# Antibody Fv design against a Spy/CpxP family chaperone

The target is a Spy/CpxP family protein refolding chaperone from the Bacteroidota/Chlorobiota group.

Target sequence: MKLHILRWLMPMLFGMVLLGQPLHAQDTDDIIEKLRLTQTQRDQVKKLREAFRKETEPMRAEINRLLEEEKALKKAAKVNTDQLKSVLKLRADKEVELSLALTTFVQNLEALFTPDQLKQWRALKEGK

Starting Fv: VH: EVQLQQSGPELVQPGASVKISCKTSGYTFTNALIHWVKQSHGKSLEWIGGIIIAINDISYKQSFKDKATLTVDKSSSTAYMELNSLTSEDSAVYYCATIHFGYWGQGTLVTVSA VL: DILLTQSPAILSVSPGERVSFSCRASQSVIEGLHWFQQRINGSPRLLIEYATKLASGIPSRFSGSGSGTDFTLTINSVESEDIADYYCQQGEHLPITFGSGTKLEIK

All structures and binding effects here are computed predictions, not measurements. Numbering is sequential along each chain; H: and L: mark the antibody's heavy and light chains, and target residues have no prefix.

## Candidate 1: H:L33R/L:I30F

H:L33 in CDR-H1 grazes Q44, and L:I30 in CDR-L1 grazes R36. Replacing both is strongly disfavored by the calculation, so the starting design remains the current lead. The model cannot place the variant reliably. Both new side chains are larger and may crowd the interface, but either could be responsible.

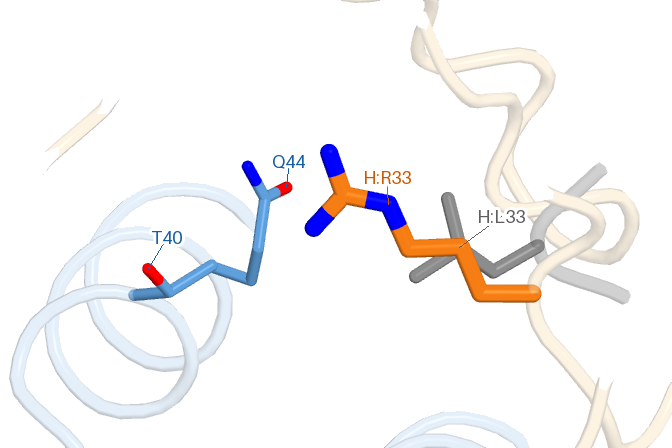
H:L33R near T40 and Q44, with the old side chain in gray, the new one in orange and target residues in blue. Only one of the repeated predictions is pictured each time, with dashes for its possible hydrogen bonds; some don't hold up in repeat predictions, and the text doesn't count them.

## Candidate 2: H:H100L/L:E31V

H:H100 in CDR-H3 rests against L112, F113 and T114 and hydrogen bonds to the backbone of L112 and F113. L:E31 in CDR-L1 lightly contacts R36. The candidate ranks far lower and is dropped. No dependable binding mode emerges. Leucine cannot make histidine's side-chain hydrogen bonds, and valine removes a negative charge near an arginine, so both losses may matter.

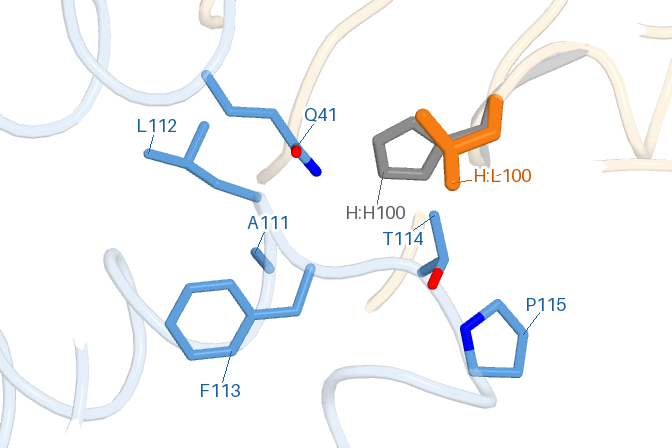
H:H100L, laid onto the earlier design's pose, with Q41 and A111 through P115.

## Candidate 3: L:E31N/L:E92Q

Two glutamates become neutral amides. L:E31 is at the edge of R36, while L:E92 in CDR-L3 lies against T38 and hydrogen bonds to the Q39 backbone through its side chain and to T40 through its main chain. The calculation strongly disfavors the pair, and the current lead stands. The predicted complex is too uncertain to read. Q39 begins a helix, where exposed backbone NH groups often suit a carboxylate, so even glutamine may be a poor substitute.

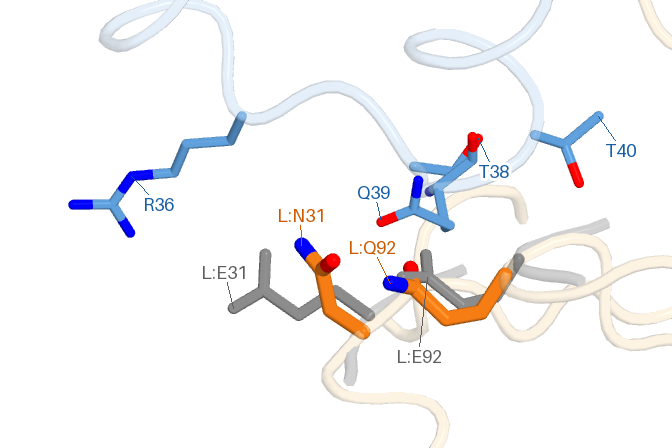
L:E92Q and L:E31N with R36, T38, Q39 and T40.

## Candidate 4: H:I52L/H:G102A

H:I52 in CDR-H2 leans on Q44, and H:G102 in CDR-H3 has no persistent target contact. The ranking is essentially unchanged, and neither replacement is kept. H:L52 now meets L48, while H:A102 stays off the target. Moving the side-chain branch seems to exchange one contact for a comparable one.

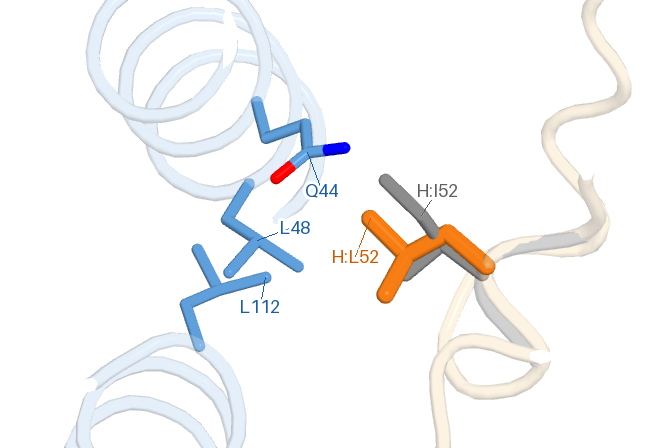
H:I52L with Q44, L48 and L112.

## Candidate 5: H:I55F/L:K53R

H:I55 in CDR-H2 covers K47, L48 and A51, and L:K53 in CDR-L2 forms a salt bridge with D116. This variant falls far below the current lead and is discarded. Its placement is unreliable. Arginine preserves the charge, which makes a rigid phenyl ring against the helix the more obvious suspect, though the two effects are not separated.

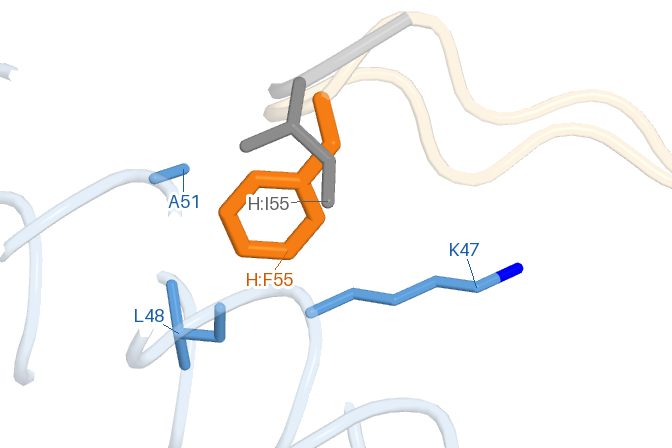
H:I55F beside K47, L48 and A51.

## Candidate 6: H:H100M/L:E49V

Methionine replaces the histidine that bonds to the L112 and F113 backbone. Valine replaces framework residue L:E49, which brushes T114 and P115. The pair is heavily disfavored, leaving the current lead in place. Again the model finds no trustworthy arrangement. Both nonpolar replacements of H:H100 are consistent with a need for hydrogen bonding there, although each comes with a second change.

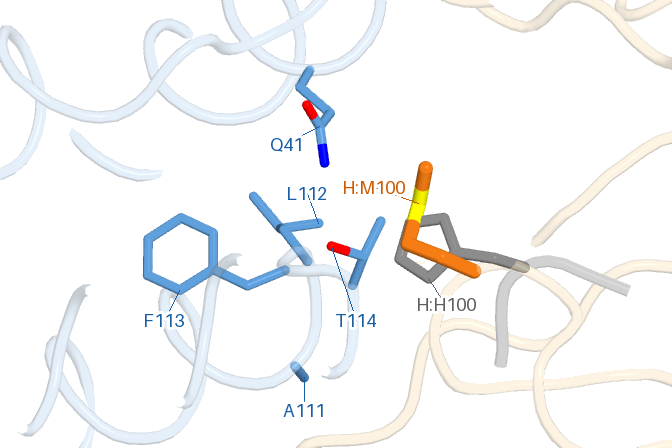
H:H100M with Q41 and A111 through T114.

## Candidate 7: H:I52L/L:Y50N

H:I52, the Q44 neighbor, again becomes leucine. L:Y50 in CDR-L2 lies across T38 and T114 and hydrogen bonds to Q41. The candidate ranks far higher and becomes the current lead, carrying both replacements forward.

H:L52 now nestles against L48 and L112, a good match of aliphatic side chains, while L:N50 only skims T114. Lost contacts alone do not explain a gain, but removing the bulky ring may let the Fv settle better. H:I52L made little difference in candidate 4, which points toward L:Y50N or the combination without isolating either.

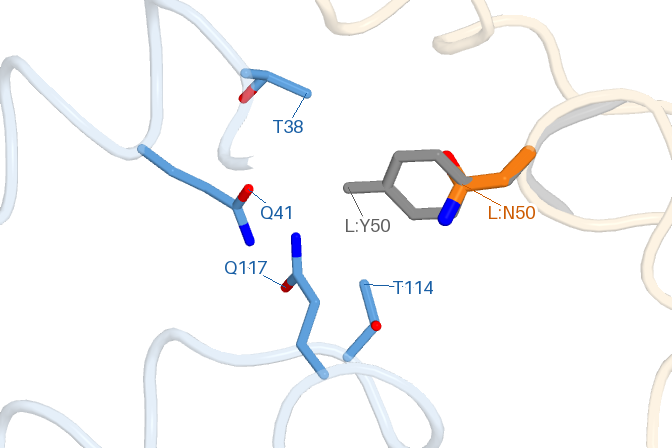
L:Y50N with T38, Q41, T114 and Q117.

## Candidate 8: H:N31K/L:E92R

H:N31 in CDR-H1 hydrogen bonds to N108 and the Q107 backbone and contacts A111. L:E92 holds the T38 to T40 segment. With both made basic, the design ranks far lower and is set aside. No credible pose is predicted. Lysine may be too long for the asparagine's close polar contacts, and arginine reverses the charge at the start of the helix.

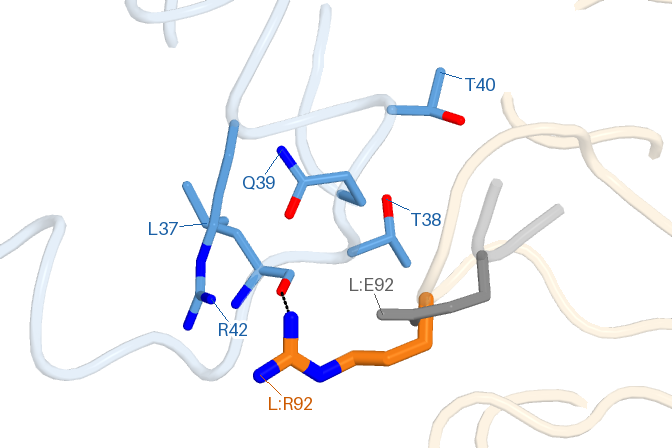
L:E92R with L37, T38, Q39, T40 and R42.

## Candidate 9: H:L33N/H:I99N

H:L33 only just reaches Q44, and H:I99 in CDR-H3 makes no lasting target contact. The calculation favors this pair, which forms the new current lead. H:N33 hydrogen bonds to Q44, and H:N99 to the A111 backbone. Short amides appear to engage polar groups that the hydrophobic residues could not, though their shares of the gain are unknown. At H:33, the contrast with arginine suggests that size matters as well as polarity.

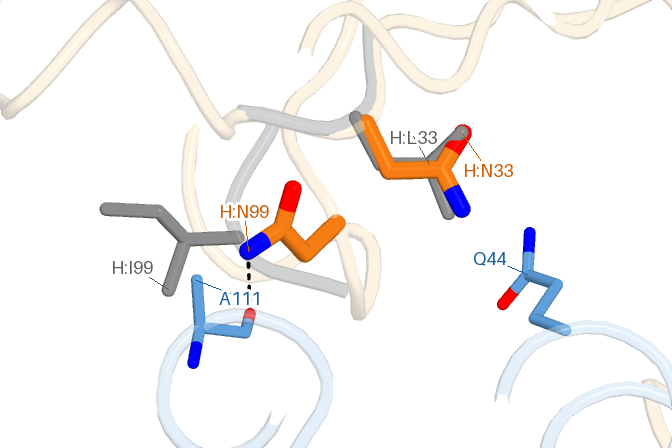
H:L33N and H:I99N with Q44 and A111.

## Candidate 10: L:E49N/L:N50L

In the current lead, L:E49 rests on T114, and L:N50 has only glancing contact with T114 and Q117. The variant ranks higher, and both replacements are adopted. L:N49 largely withdraws from T114, while L:L50 fits against T114 and Q117. Leucine plausibly fills this space better than asparagine without the bulk of tyrosine. Removing a negative charge near the loop leading to D116 could also contribute.

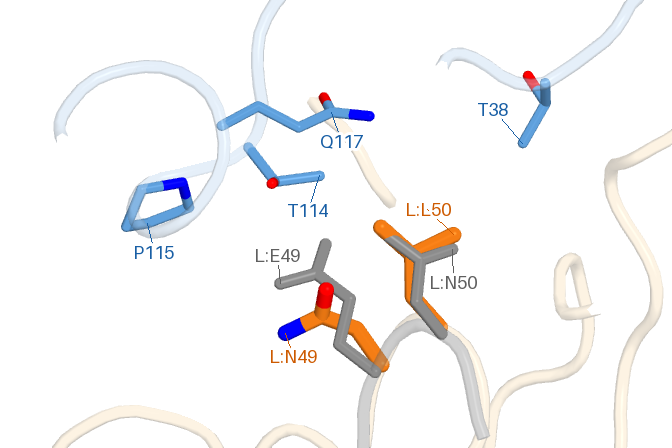
L:N50L and L:E49N with T38, T114, P115 and Q117.

## Candidate 11: L:E92I/L:L94I

Both positions are in CDR-L3, where L:E92 bonds to Q39 and T40, and L:L94 sits against T40. The result is strongly disfavored and is not retained. The model leaves the docking unresolved. Isoleucine cannot supply the side-chain bond to Q39, and branching close to the backbone at either position might distort the loop.

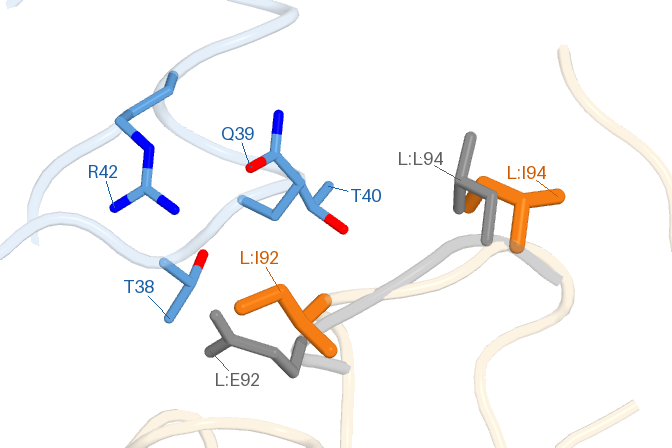
L:E92I and L:L94I with T38, Q39, T40 and R42.

## Candidate 12: H:L52Y/L:E92Y

H:L52 contacts Q44, L48 and L112, and L:E92 engages T38, Q39 and T40. Tyrosine at both positions ranks far lower, so the current lead holds.

H:Y52 keeps L112 and gains a hydrogen bond to the N108 backbone, but gives up Q44 and L48. L:Y92 lies against T38 and Q39 with none of the glutamate's hydrogen bonds, including those of its main chain. Elsewhere, L:L50 loses Q117 and L:H93 loses Q39. The rings seem to disturb the fit beyond their own sites.

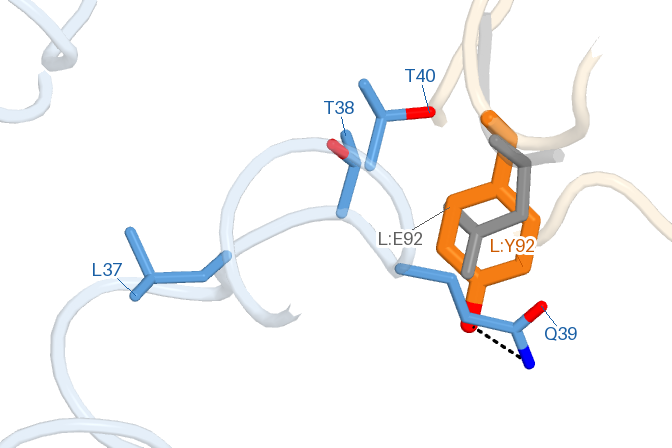
L:E92Y with L37, T38, Q39 and T40.

## Candidate 13: H:T28S/H:T30S

Neither of these CDR-H1 threonines contacts the target consistently. The candidate ranks about level with the current lead and is not taken forward. The serines also stay clear of the target, which probably explains the tolerance. H:L52 loses its L112 contact at no evident cost.

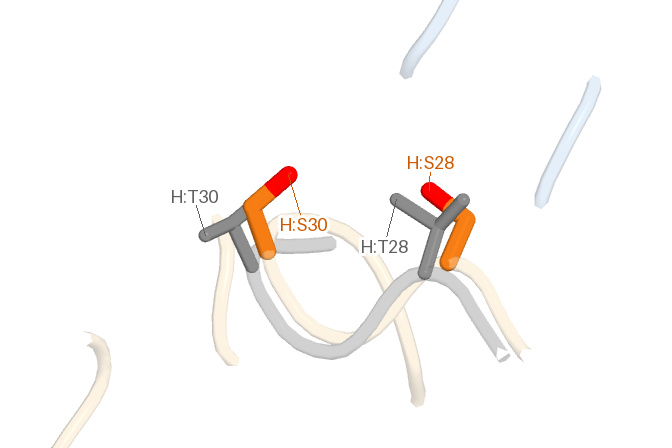
H:T28S and H:T30S, with no target residue close enough to be drawn.

## Candidate 14: H:A54V/L:E92A

H:A54 in CDR-H2 sits against N108, and L:E92 reaches the Q39 backbone from its place beside T38 and T40. The calculation disfavors this variant by a wide margin, and it is dropped. Its binding geometry is uncertain. Valine may crowd N108, while alanine removes the carboxylate. Every replacement of L:E92 accompanies a large drop, a suggestive pattern even though none is tested alone.

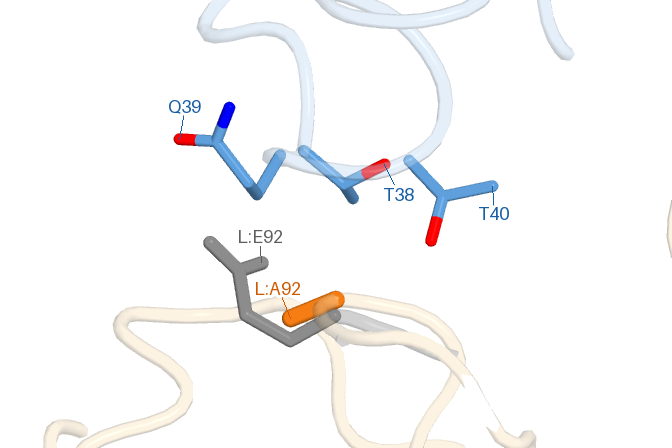
L:E92A with T38, Q39 and T40.

## Candidate 15: L:I30K/L:N49E

L:I30 has no regular target contact in the current lead, and L:N49, which reverts to glutamate, only brushes T114. The calculation shows no clear preference, so the current lead is kept.

L:E49 regains its T114 contact, and L:K30 comes near the like-charged R42. H:H100 loses its backbone hydrogen bonds and its F113 contact. These changes do not explain the level ranking, and they caution against treating the histidine's bonds as indispensable. The tolerated reversion hints that L:N50L drove the gain in candidate 10.

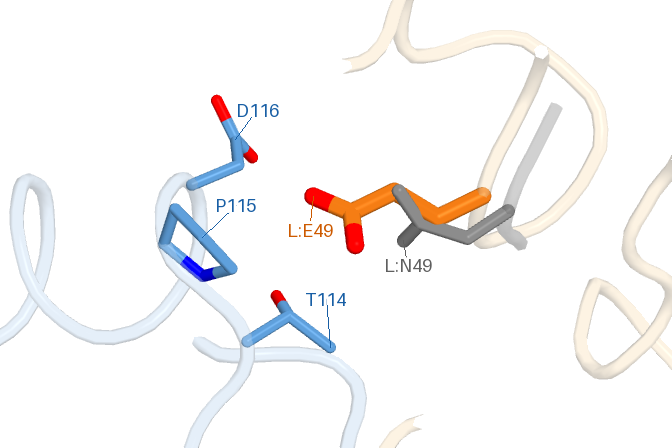
L:N49E with T114, P115 and D116.

## The final design

Candidate 10 is the best design overall. It differs from the start by H:L33N/H:I52L/H:I99N/L:E49N/L:Y50L, ranks far higher and has a confidently predicted interface.

Final Fv: VH: EVQLQQSGPELVQPGASVKISCKTSGYTFTNANIHWVKQSHGKSLEWIGGILIAINDISYKQSFKDKATLTVDKSSSTAYMELNSLTSEDSAVYYCATNHFGYWGQGTLVTVSA VL: DILLTQSPAILSVSPGERVSFSCRASQSVIEGLHWFQQRINGSPRLLINLATKLASGIPSRFSGSGSGTDFTLTINSVESEDIADYYCQQGEHLPITFGSGTKLEIK

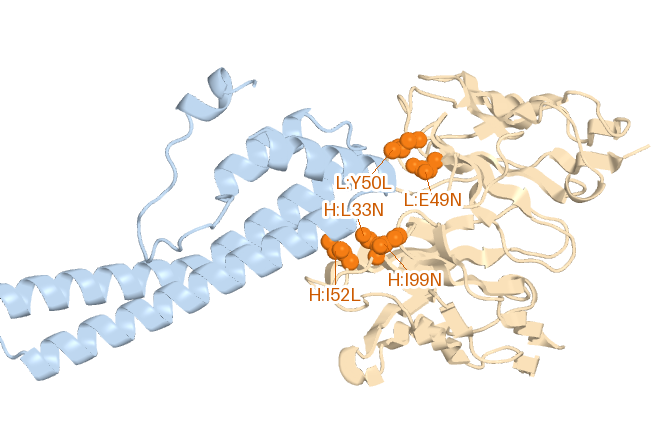
The whole final complex, with the target in pale blue, the binder in pale orange and side chains that differ from the start as orange spheres.

## What the predictions favor for this target

At the helix start around T38 to T40, the predictions favor glutamate at L:92, supported by main-chain hydrogen bonds from L:G91 and L:E92 and by contacts from L:H93 and L:L94. Nearby, L:E31 forms a salt bridge with R36.

The surface around K47, L48 and L112 suits aliphatic side chains, namely H:L52 and H:I55, with H:D57 balancing the charge of K47. Short amides suit the polar neighbors: H:N33 at Q44 and H:N31 at N108, beside the small H:A54. H:N99 arrives with a gain, but its bond to A111 is not a steady feature of the final model.

Along L112 to Q117, the favored arrangement is histidine at H:100 facing the backbone, leucine at L:50 against T114 and Q117, and L:K53 beside D116.

The predictions argue against replacing L:E92, making H:100 nonpolar, placing aromatic rings at H:52, H:55 or L:50, and putting long basic side chains at H:31 or H:33. Because all replacements come in pairs, these position-specific lessons remain inferences.